# Shaping a nanobody against an ABM domain protein

The target is an ABM domain-containing protein from Rhodobacterales bacteria. The binding site is a mostly helical patch, bordered by loops and a short stretch of strand.

Target sequence: MSVLERVRFKTIPGTNEAAFLKAAEATSIWAKQQPGFMYRTLVKDGDHWEDLVYWNNEANAKAAGEAFVRAPENAELGAMIAPDTVVMSHLPQMHEAYAKGY

Starting nanobody: QVQLQESGGGLVQAGGSLRLSCAASGSISIDNAMGWYRQAPGKQRELLASIDSDGRTKYADSVKDRFTISRDNAKNTVYLQINSLKPEDTAVYYCNSFEIDPGRTFYQYWGQGTQVTVSS

Here is the predicted structure of the unmutated complex.
């Protein structure tokens, strides 16, 4: 069953937004190479970010999370996250719908 | 508790070299990527180099030809060799690692930093 990995967090105060988004792009390049990756979007909610990643099953989502901390591509993004602000969950995908042509 | 301790900084003349060390202690996973960063006064902290447990590396373009990251797994230590130093390399140098418990908590570990000062 596909899952949504939902990570909500703030960046460290004073973090440059363009630098943060560039660091996030490096993690997308890495994430696309991981087994089970489906889709990622990173959205802003006031002073928080939500990083939303769909995986084809929970096992692959959790394996990617373990691999994330080992990959040098992810070091810069990891260093920009304010650690005491992070909330993470894996939510079963119970329904999906796409626009025509997706 | 996990501790990262940098050492090897100091005052050096332009053109000189230093070898920085980052020793990890406690329960930190040596499988996690380790990174070296620097921060000059009034500047954003910048990534210089990172290395994983298998020795795979990544470098910032600004330092790729002068800096080398390496690790000694037996000593649980990561090194940054910094060569051909310039006055603009003057900064506090930090090492970093982070950890994610599956489904629970994000941990981030920084050392106290080591000052590198390059005189002309």
């Amino acid at each position: 069953m596909s899952v949504l990995e939902r990570v909500r967090f703030k960046t460290i105060p004073g973090t440059n937004e363009a630098a943060f988004l560039k660091a996030a792009e490096a993690t997308s390049i890495w994430a696309k190479q991981q087994p089970g990756f489906m889709y990622r979007t990173l959205v802003k909610d006031g002073d928080h970010w939500e990083d939303l990643v769909y995986w084809n099953n929970e096992a692959n989502a959790k394996a990617a999370g373990e691999a994330f901390v080992r990959a040098p591509e992810n070091a810069e993004l990891g260093a920009m996250i304010a650690p005491d602000t992070v909330v993470m969950s894996h939510l079963p995908q119970m329904h999906e719908a796409y626009a025509k042509g997706y | 508790q996990v501790q990262l301790q940098e050492s090897g900084g100091g005052l050096v003349q332009a053109g000189g070299s230093l070898r920085l060390s980052c020793a990890a202690s406690g329960s930190i996973s040596i499988d996690n990527a380790m990174g070296w960063y620097r921060q000059a006064p009034g500047k954003q902290r910048e990534l210089l180099a990172s290395i994983d447990s298998d020795g795979r590396t990544k470098y910032a373009d600004s330092v790729k030809d002068r800096f080398t990251i390496s690790r000694d797994n037996a000593k649980n230590t990561v090194y940054l060799q910094i060569n051909s130093l310039k006055p603009e390399d003057t900064a506090v140098y930090y090492c970093n690692s982070f950890e994610i418990d599956p489904g629970r908590t994000f941990y981030q570990y920084w050392g106290q930093g080591t000052q590198v000062t390059v005189s002309s």

The helical patch runs from target Phe68 to Ala79, followed by Ile81, Pro83, Val86 and Met88. The nanobody meets the site with its framework and all three binding loops, CDR1, CDR2 and CDR3. Residues are numbered sequentially along each chain, without an antibody numbering scheme.

All structures and outcomes here are computed, not measured by experiment. Each variant makes swaps in the best nanobody so far, the running best, and is compared with it.

## 1. Asp31Gln and Ala33Met

If Asp31Gln and Ala33Met are made in CDR1, predicted binding is far poorer. Asp31 only grazes target Arg70, but Ala33 rests against it and shares a backbone hydrogen bond with target Val69. The variant has no reliable modelled position on the target. Methionine may be too bulky for such a close approach, though neither swap is tested alone. The starting design stays.

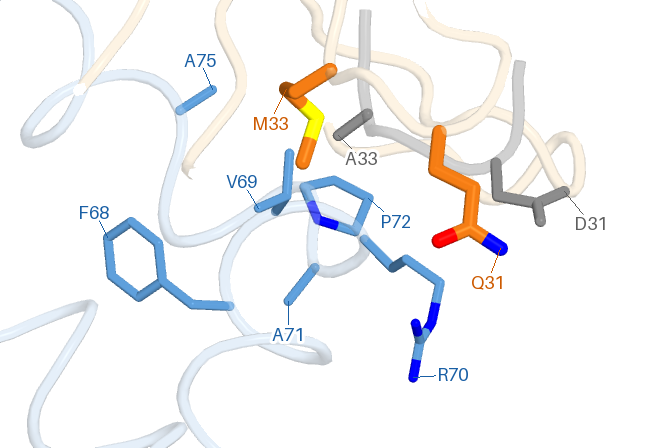
Ala33Met and Asp31Gln near target Val69 and Arg70, with old side chains in gray, new ones in orange and target residues in blue. The close-ups each come from a single predicted structure, whose polar contacts are dashed; a bond that most other predictions lack is treated as absent in the text.

## 2. Thr57Ala and Phe106Tyr

Assuming the nanobody acquires Thr57Ala and Phe106Tyr, the complex is expected to be more stable. In CDR3, either ring at 106 lies against target Gly78, Ile81, Pro83 and Val86, but tyrosine adds a hydrogen bond to the Gly78 backbone. Nanobody Phe98 also picks up target Ala75. Position 57, in CDR2, makes no lasting contact either way, so the tyrosine is the likelier cause. Both swaps carry forward.

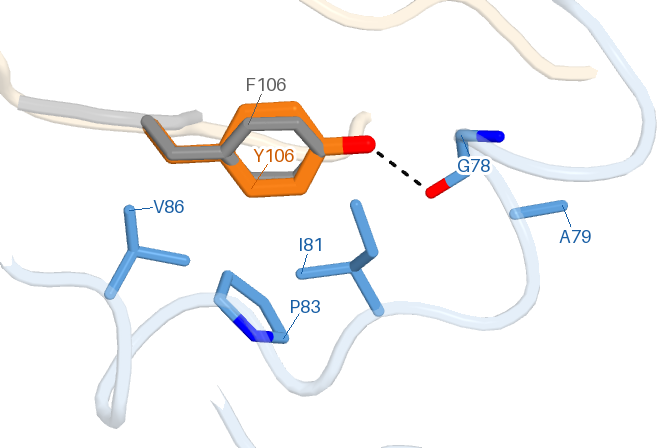
Phe106Tyr beside target Gly78, Ile81, Pro83 and Val86.

## 3. Ser29Asn and Gln108Asn

With Ser29Asn and Gln108Asn, the nanobody is predicted to grip the target better. Gln108, in CDR3, hydrogen-bonds to the backbone of target Gly78 and Ile81. Asparagine bonds to Ala79 and Ile81 instead, still leaning on Ala79 and Pro83, while nanobody Phe98 lets go of target Ala75. The shorter amide may fit this backbone better, since position 29 in CDR1 stays off the interface. Both swaps join the running best.

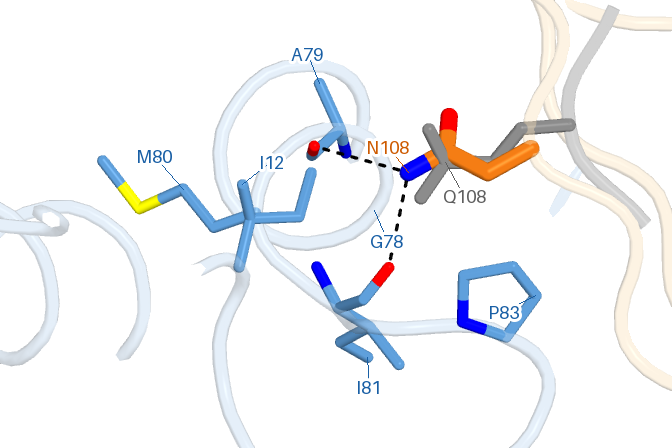
Gln108Asn with target Gly78, Ala79, Ile81 and Pro83.

## 4. Tyr106Phe

The computed verdict on Tyr106Phe is a loss. The ring keeps its neighbors, but the hydrogen bond to target Gly78 disappears. This reversal isolates the hydroxyl group and supports the idea that it helped in variant 2. Tyr106 stays.

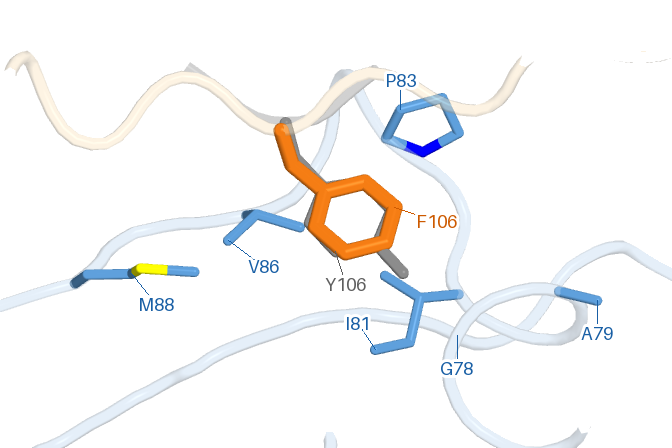
Tyr106Phe among target Gly78, Ile81, Pro83 and Val86.

## 5. Asp31Lys and Phe98Thr

If Asp31Lys and Phe98Thr are made, binding is expected to be much poorer. Phe98, in CDR3, spans target Phe68, Val69, Asn74 and Gly78, whereas the small threonine reaches only Gly78. Lys31 now touches target Arg70, bringing positive charges together. Lost packing and repulsion could both contribute, and neither swap is kept.

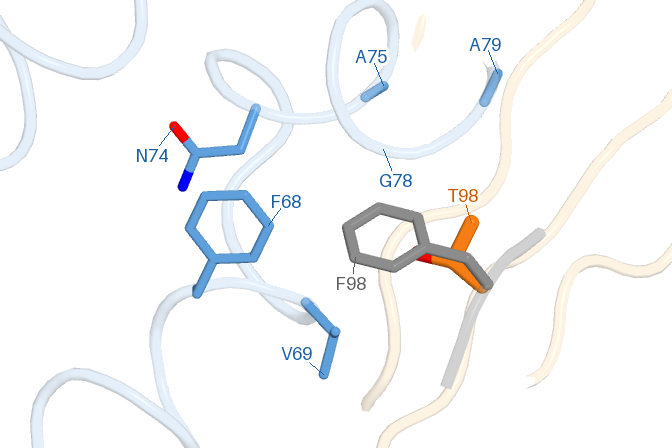
Phe98Thr facing target Phe68, Val69, Asn74 and Gly78.

## 6. Ser50Leu and Arg56Lys

Assuming CDR2 takes on Ser50Leu and Arg56Lys, the modelled complex is less stable. Leucine touches target Pro72 and Ala75 but gives up serine's hydrogen bond to the Pro72 backbone. Lysine, though still positive, loses arginine's salt bridge with target Glu73 and its contact with Pro72. Nanobody Lys58 also leaves those residues, and nanobody Tyr37 loses its hydrogen bond to target Ala75. The whole patch appears to loosen, and the running best stands.

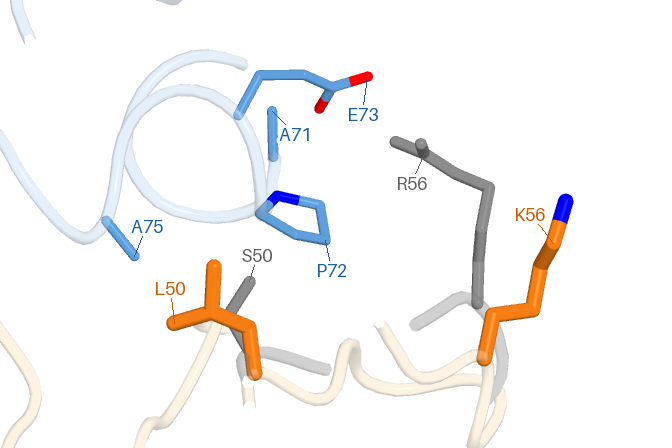
Ser50Leu and Arg56Lys around target Pro72, Glu73 and Ala75.

## 7. Arg104Leu

With Arg104Leu in CDR3, the predicted grip improves. Arginine lies against target Met88 and hydrogen-bonds to target His90, while leucine keeps only the Met88 contact. A nonpolar side chain plausibly suits methionine better, and a hydrogen bond can be worth little when water competes for it. Leu104 is kept.

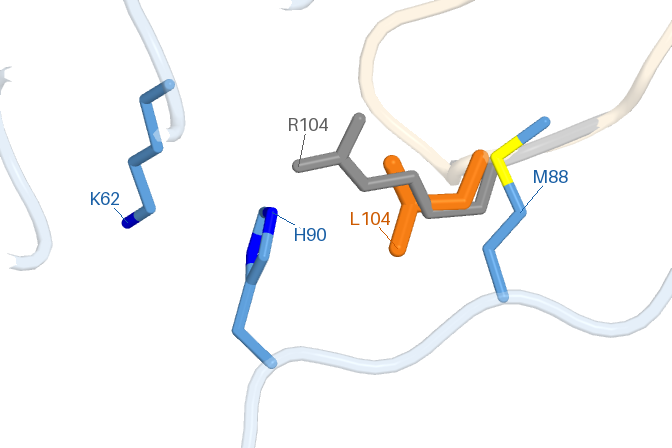
Arg104Leu near target Lys62, Met88 and His90.

## 8. Phe98Leu

For Phe98Leu, the computed verdict is a large loss. Leucine still reaches target Phe68, Val69 and Gly78, but not Asn74. Elsewhere, nanobody Asn96 and Ile100 lose touch with target Ala79 and Met88 respectively, and nanobody Asn108 loses its hydrogen bond to Ala79. Being hydrophobic seems insufficient here: the broad, flat ring may help seat the rest of CDR3. Phe98 stays.

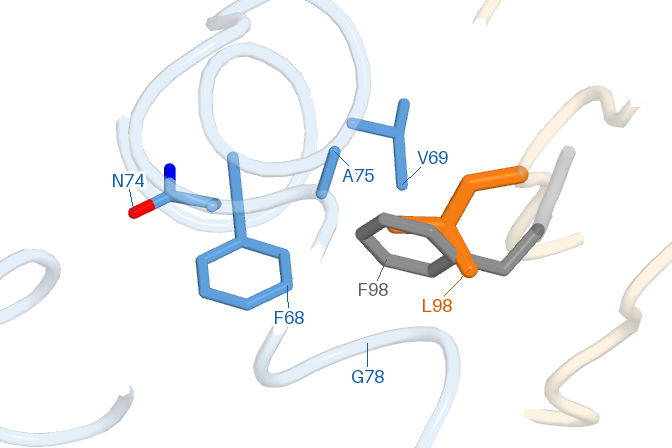
Phe98Leu with target Phe68, Val69, Asn74 and Gly78.

## 9. Asp52Ser and Thr105Lys

If Asp52Ser and Thr105Lys are made, predicted binding is better. Position 52, in CDR2, touches target Pro72 before and after, and position 105, in CDR3, has no stable contact in either form. The contacts do not explain the gain or show which swap supplies it. Both carry forward.

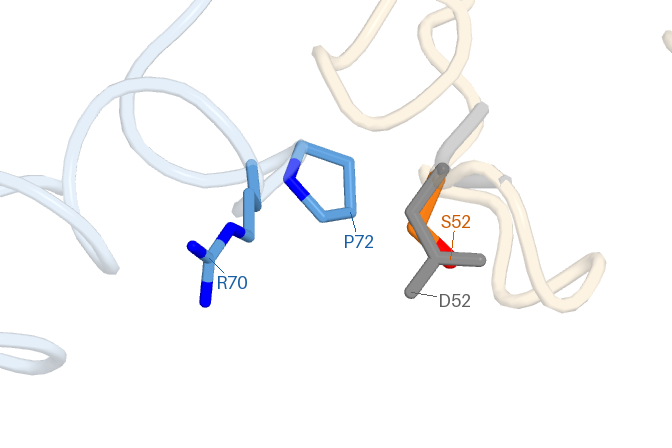
Asp52Ser beside target Arg70 and Pro72.

## 10. Ser52Asn and Glu99Leu

Assuming the nanobody acquires Ser52Asn and Glu99Leu, the complex is predicted to be less stable. Asn52 still meets target Pro72, and position 99 in CDR3 only brushes target Val69 either way. These contacts offer no clear reason for the drop. Both swaps are discarded.

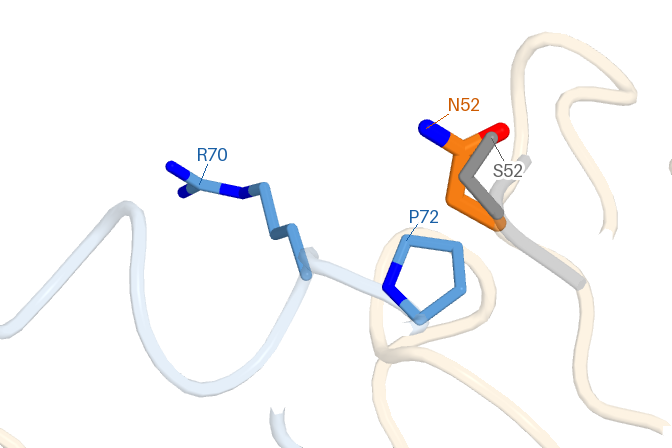
Ser52Asn next to target Arg70 and Pro72.

## 11. Phe98Tyr

With Phe98Tyr, the nanobody is expected to grip the target less well. In the current running best, Phe98 touches target Phe68, Val69 and Gly78. Tyrosine keeps these and adds a hydrogen bond to the Phe68 backbone, but nanobody Asn108 loses a bond it has by now formed to target Gly78. Accommodating a polar hydroxyl here may cost more than its bond returns. Phe98 remains.

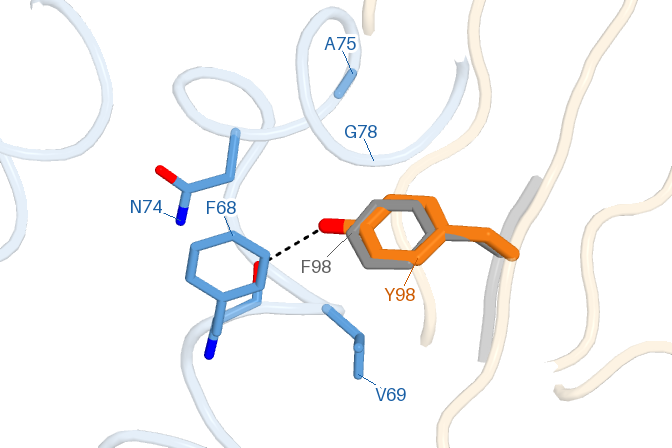
Phe98Tyr among target Phe68, Val69 and Gly78.

## 12. Ser50Arg and Leu104Phe

The predicted verdict on Ser50Arg with Leu104Phe is a heavy loss. Beforehand, Ser50 hydrogen-bonds to target Pro72 and Leu104 rests on target Met88. Afterward, no dependable arrangement of the complex emerges. A long, charged arginine may not fit in serine's space, but the phenylalanine could also be responsible. Neither is kept.

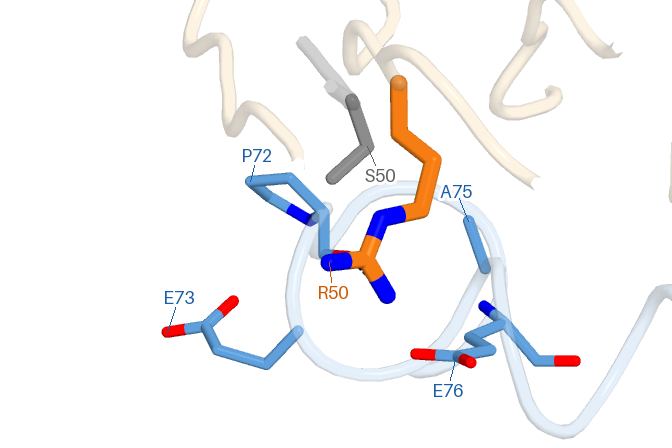
Ser50Arg near target Pro72, Glu73, Ala75 and Glu76.

## 13. Phe98Val and Tyr106Thr

If Phe98Val and Tyr106Thr are made, computed binding is far poorer. Val98 touches target Gly78 and Ala79 but misses Phe68 and Val69. Thr106 retains only target Pro83 and loses the bond to Gly78. Nanobody Tyr37 and Asn96 also slip off target Ala79, and nanobody Ile100 off target Met88. Short, branched side chains apparently cannot cover the surface that the rings did. The running best is unchanged.

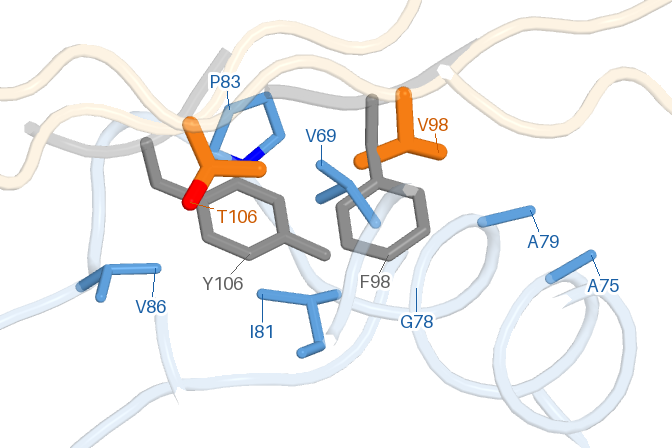
Phe98Val and Tyr106Thr with target Val69, Gly78, Ala79 and Pro83.

## 14. Asn32Thr and Phe98Tyr

Assuming Asn32Thr and Phe98Tyr come together, the modelled complex is much less stable. Position 32 in CDR1 keeps its contact with target Val69. Tyr98 hydrogen-bonds to the backbone of target Phe68 and Asn74, while nanobody Ser52 parts from target Pro72. The drop exceeds that for Phe98Tyr alone, suggesting that Thr32 adds a cost in this setting. Both are dropped.

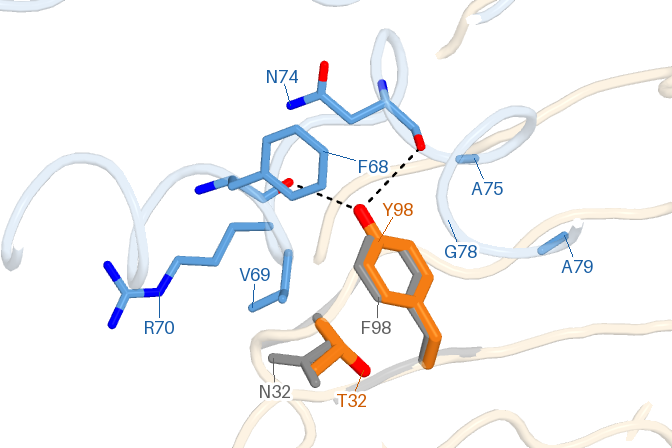
Phe98Tyr and Asn32Thr around target Phe68, Val69 and Asn74.

## 15. Phe98Tyr and Asn108Ser

With Phe98Tyr and Asn108Ser, the predicted grip weakens. Tyr98 again bonds to target Phe68 and Asn74. Serine forfeits asparagine's hydrogen bonds to the backbone of target Gly78, Ala79 and Ile81 and hardly reaches Pro83, and nanobody Asn96 loses target Ala79. Because Phe98Tyr also loses alone, serine's share is uncertain. Neither swap carries forward.

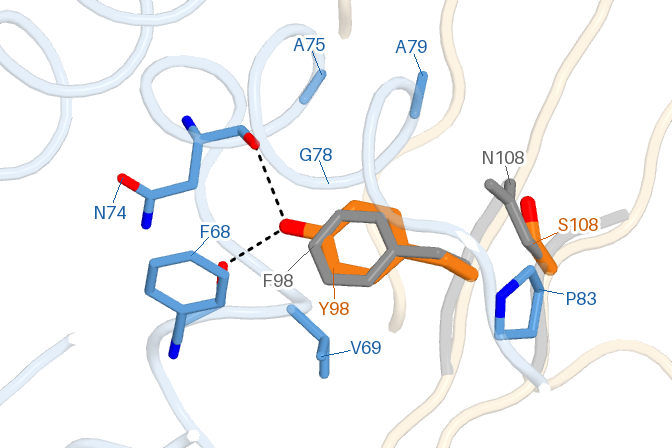
Phe98Tyr and Asn108Ser beside target Phe68, Asn74, Ala79 and Pro83.

## 16. Ser50Gly and Ile100Trp

For Ser50Gly with Ile100Trp, the computed verdict is a large loss. Glycine loses the hydrogen bond to target Pro72 and nearly all contact with it. In CDR3, Ile100 bridges target Val69 and Met88, whereas tryptophan lies on Val7, Val86 and Met88. Nanobody Leu104 loses Met88, perhaps crowded out by the larger ring. Either swap could be costly, and neither is kept.

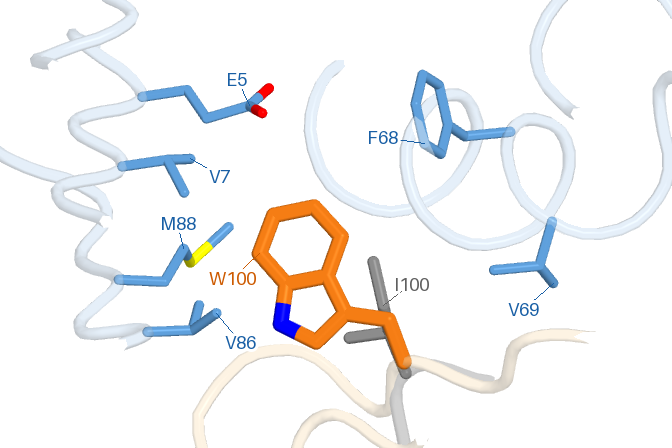
Ile100Trp among target Val7, Val69, Val86 and Met88.

## What this target wants

The best design overall is variant 9, which is predicted to bind far better than the start and has a confidently modelled interface. It carries Ser29Asn, Asp52Ser, Thr57Ala, Arg104Leu, Thr105Lys, Phe106Tyr and Gln108Asn.

Final nanobody: QVQLQESGGGLVQAGGSLRLSCAASGSINIDNAMGWYRQAPGKQRELLASISSDGRAKYADSVKDRFTISRDNAKNTVYLQINSLKPEDTAVYYCNSFEIDPGLKYYNYWGQGTQVTVSS

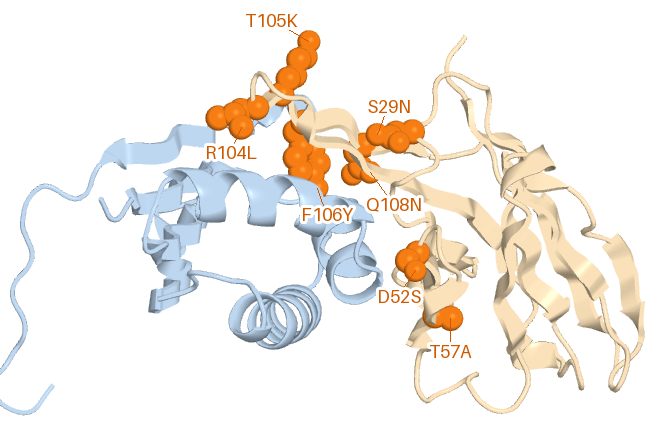
The final complex, with the target in pale blue, the nanobody in pale orange and side chains that differ from the start as orange spheres.

The predictions favor a CDR3 that combines nonpolar packing with hydrogen bonds to the target's backbone. Single swaps give the firmest evidence: phenylalanine at 98 against target Phe68, Val69 and Gly78, leucine at 104 against target Met88, and tyrosine at 106 bonding to target Gly78.

Paired swaps more tentatively favor nanobody Asn108 along target Gly78 to Ile81, Ile100 between target Val69 and Met88, and a small Ala33 beside target Val69. They also favor serines at 50 and 52 against target Pro72, with nanobody Arg56 paired to target Glu73.

The same predictions argue against shrinking the rings at 98 and 106 or adding a hydroxyl at 98. Less certainly, they discourage replacing Ser50, adding bulk at 33 or 100, and placing a positive charge beside target Arg70. An extra hydrogen bond is no guarantee of a gain: the hydroxyl that improves predicted binding at 106 weakens it at 98.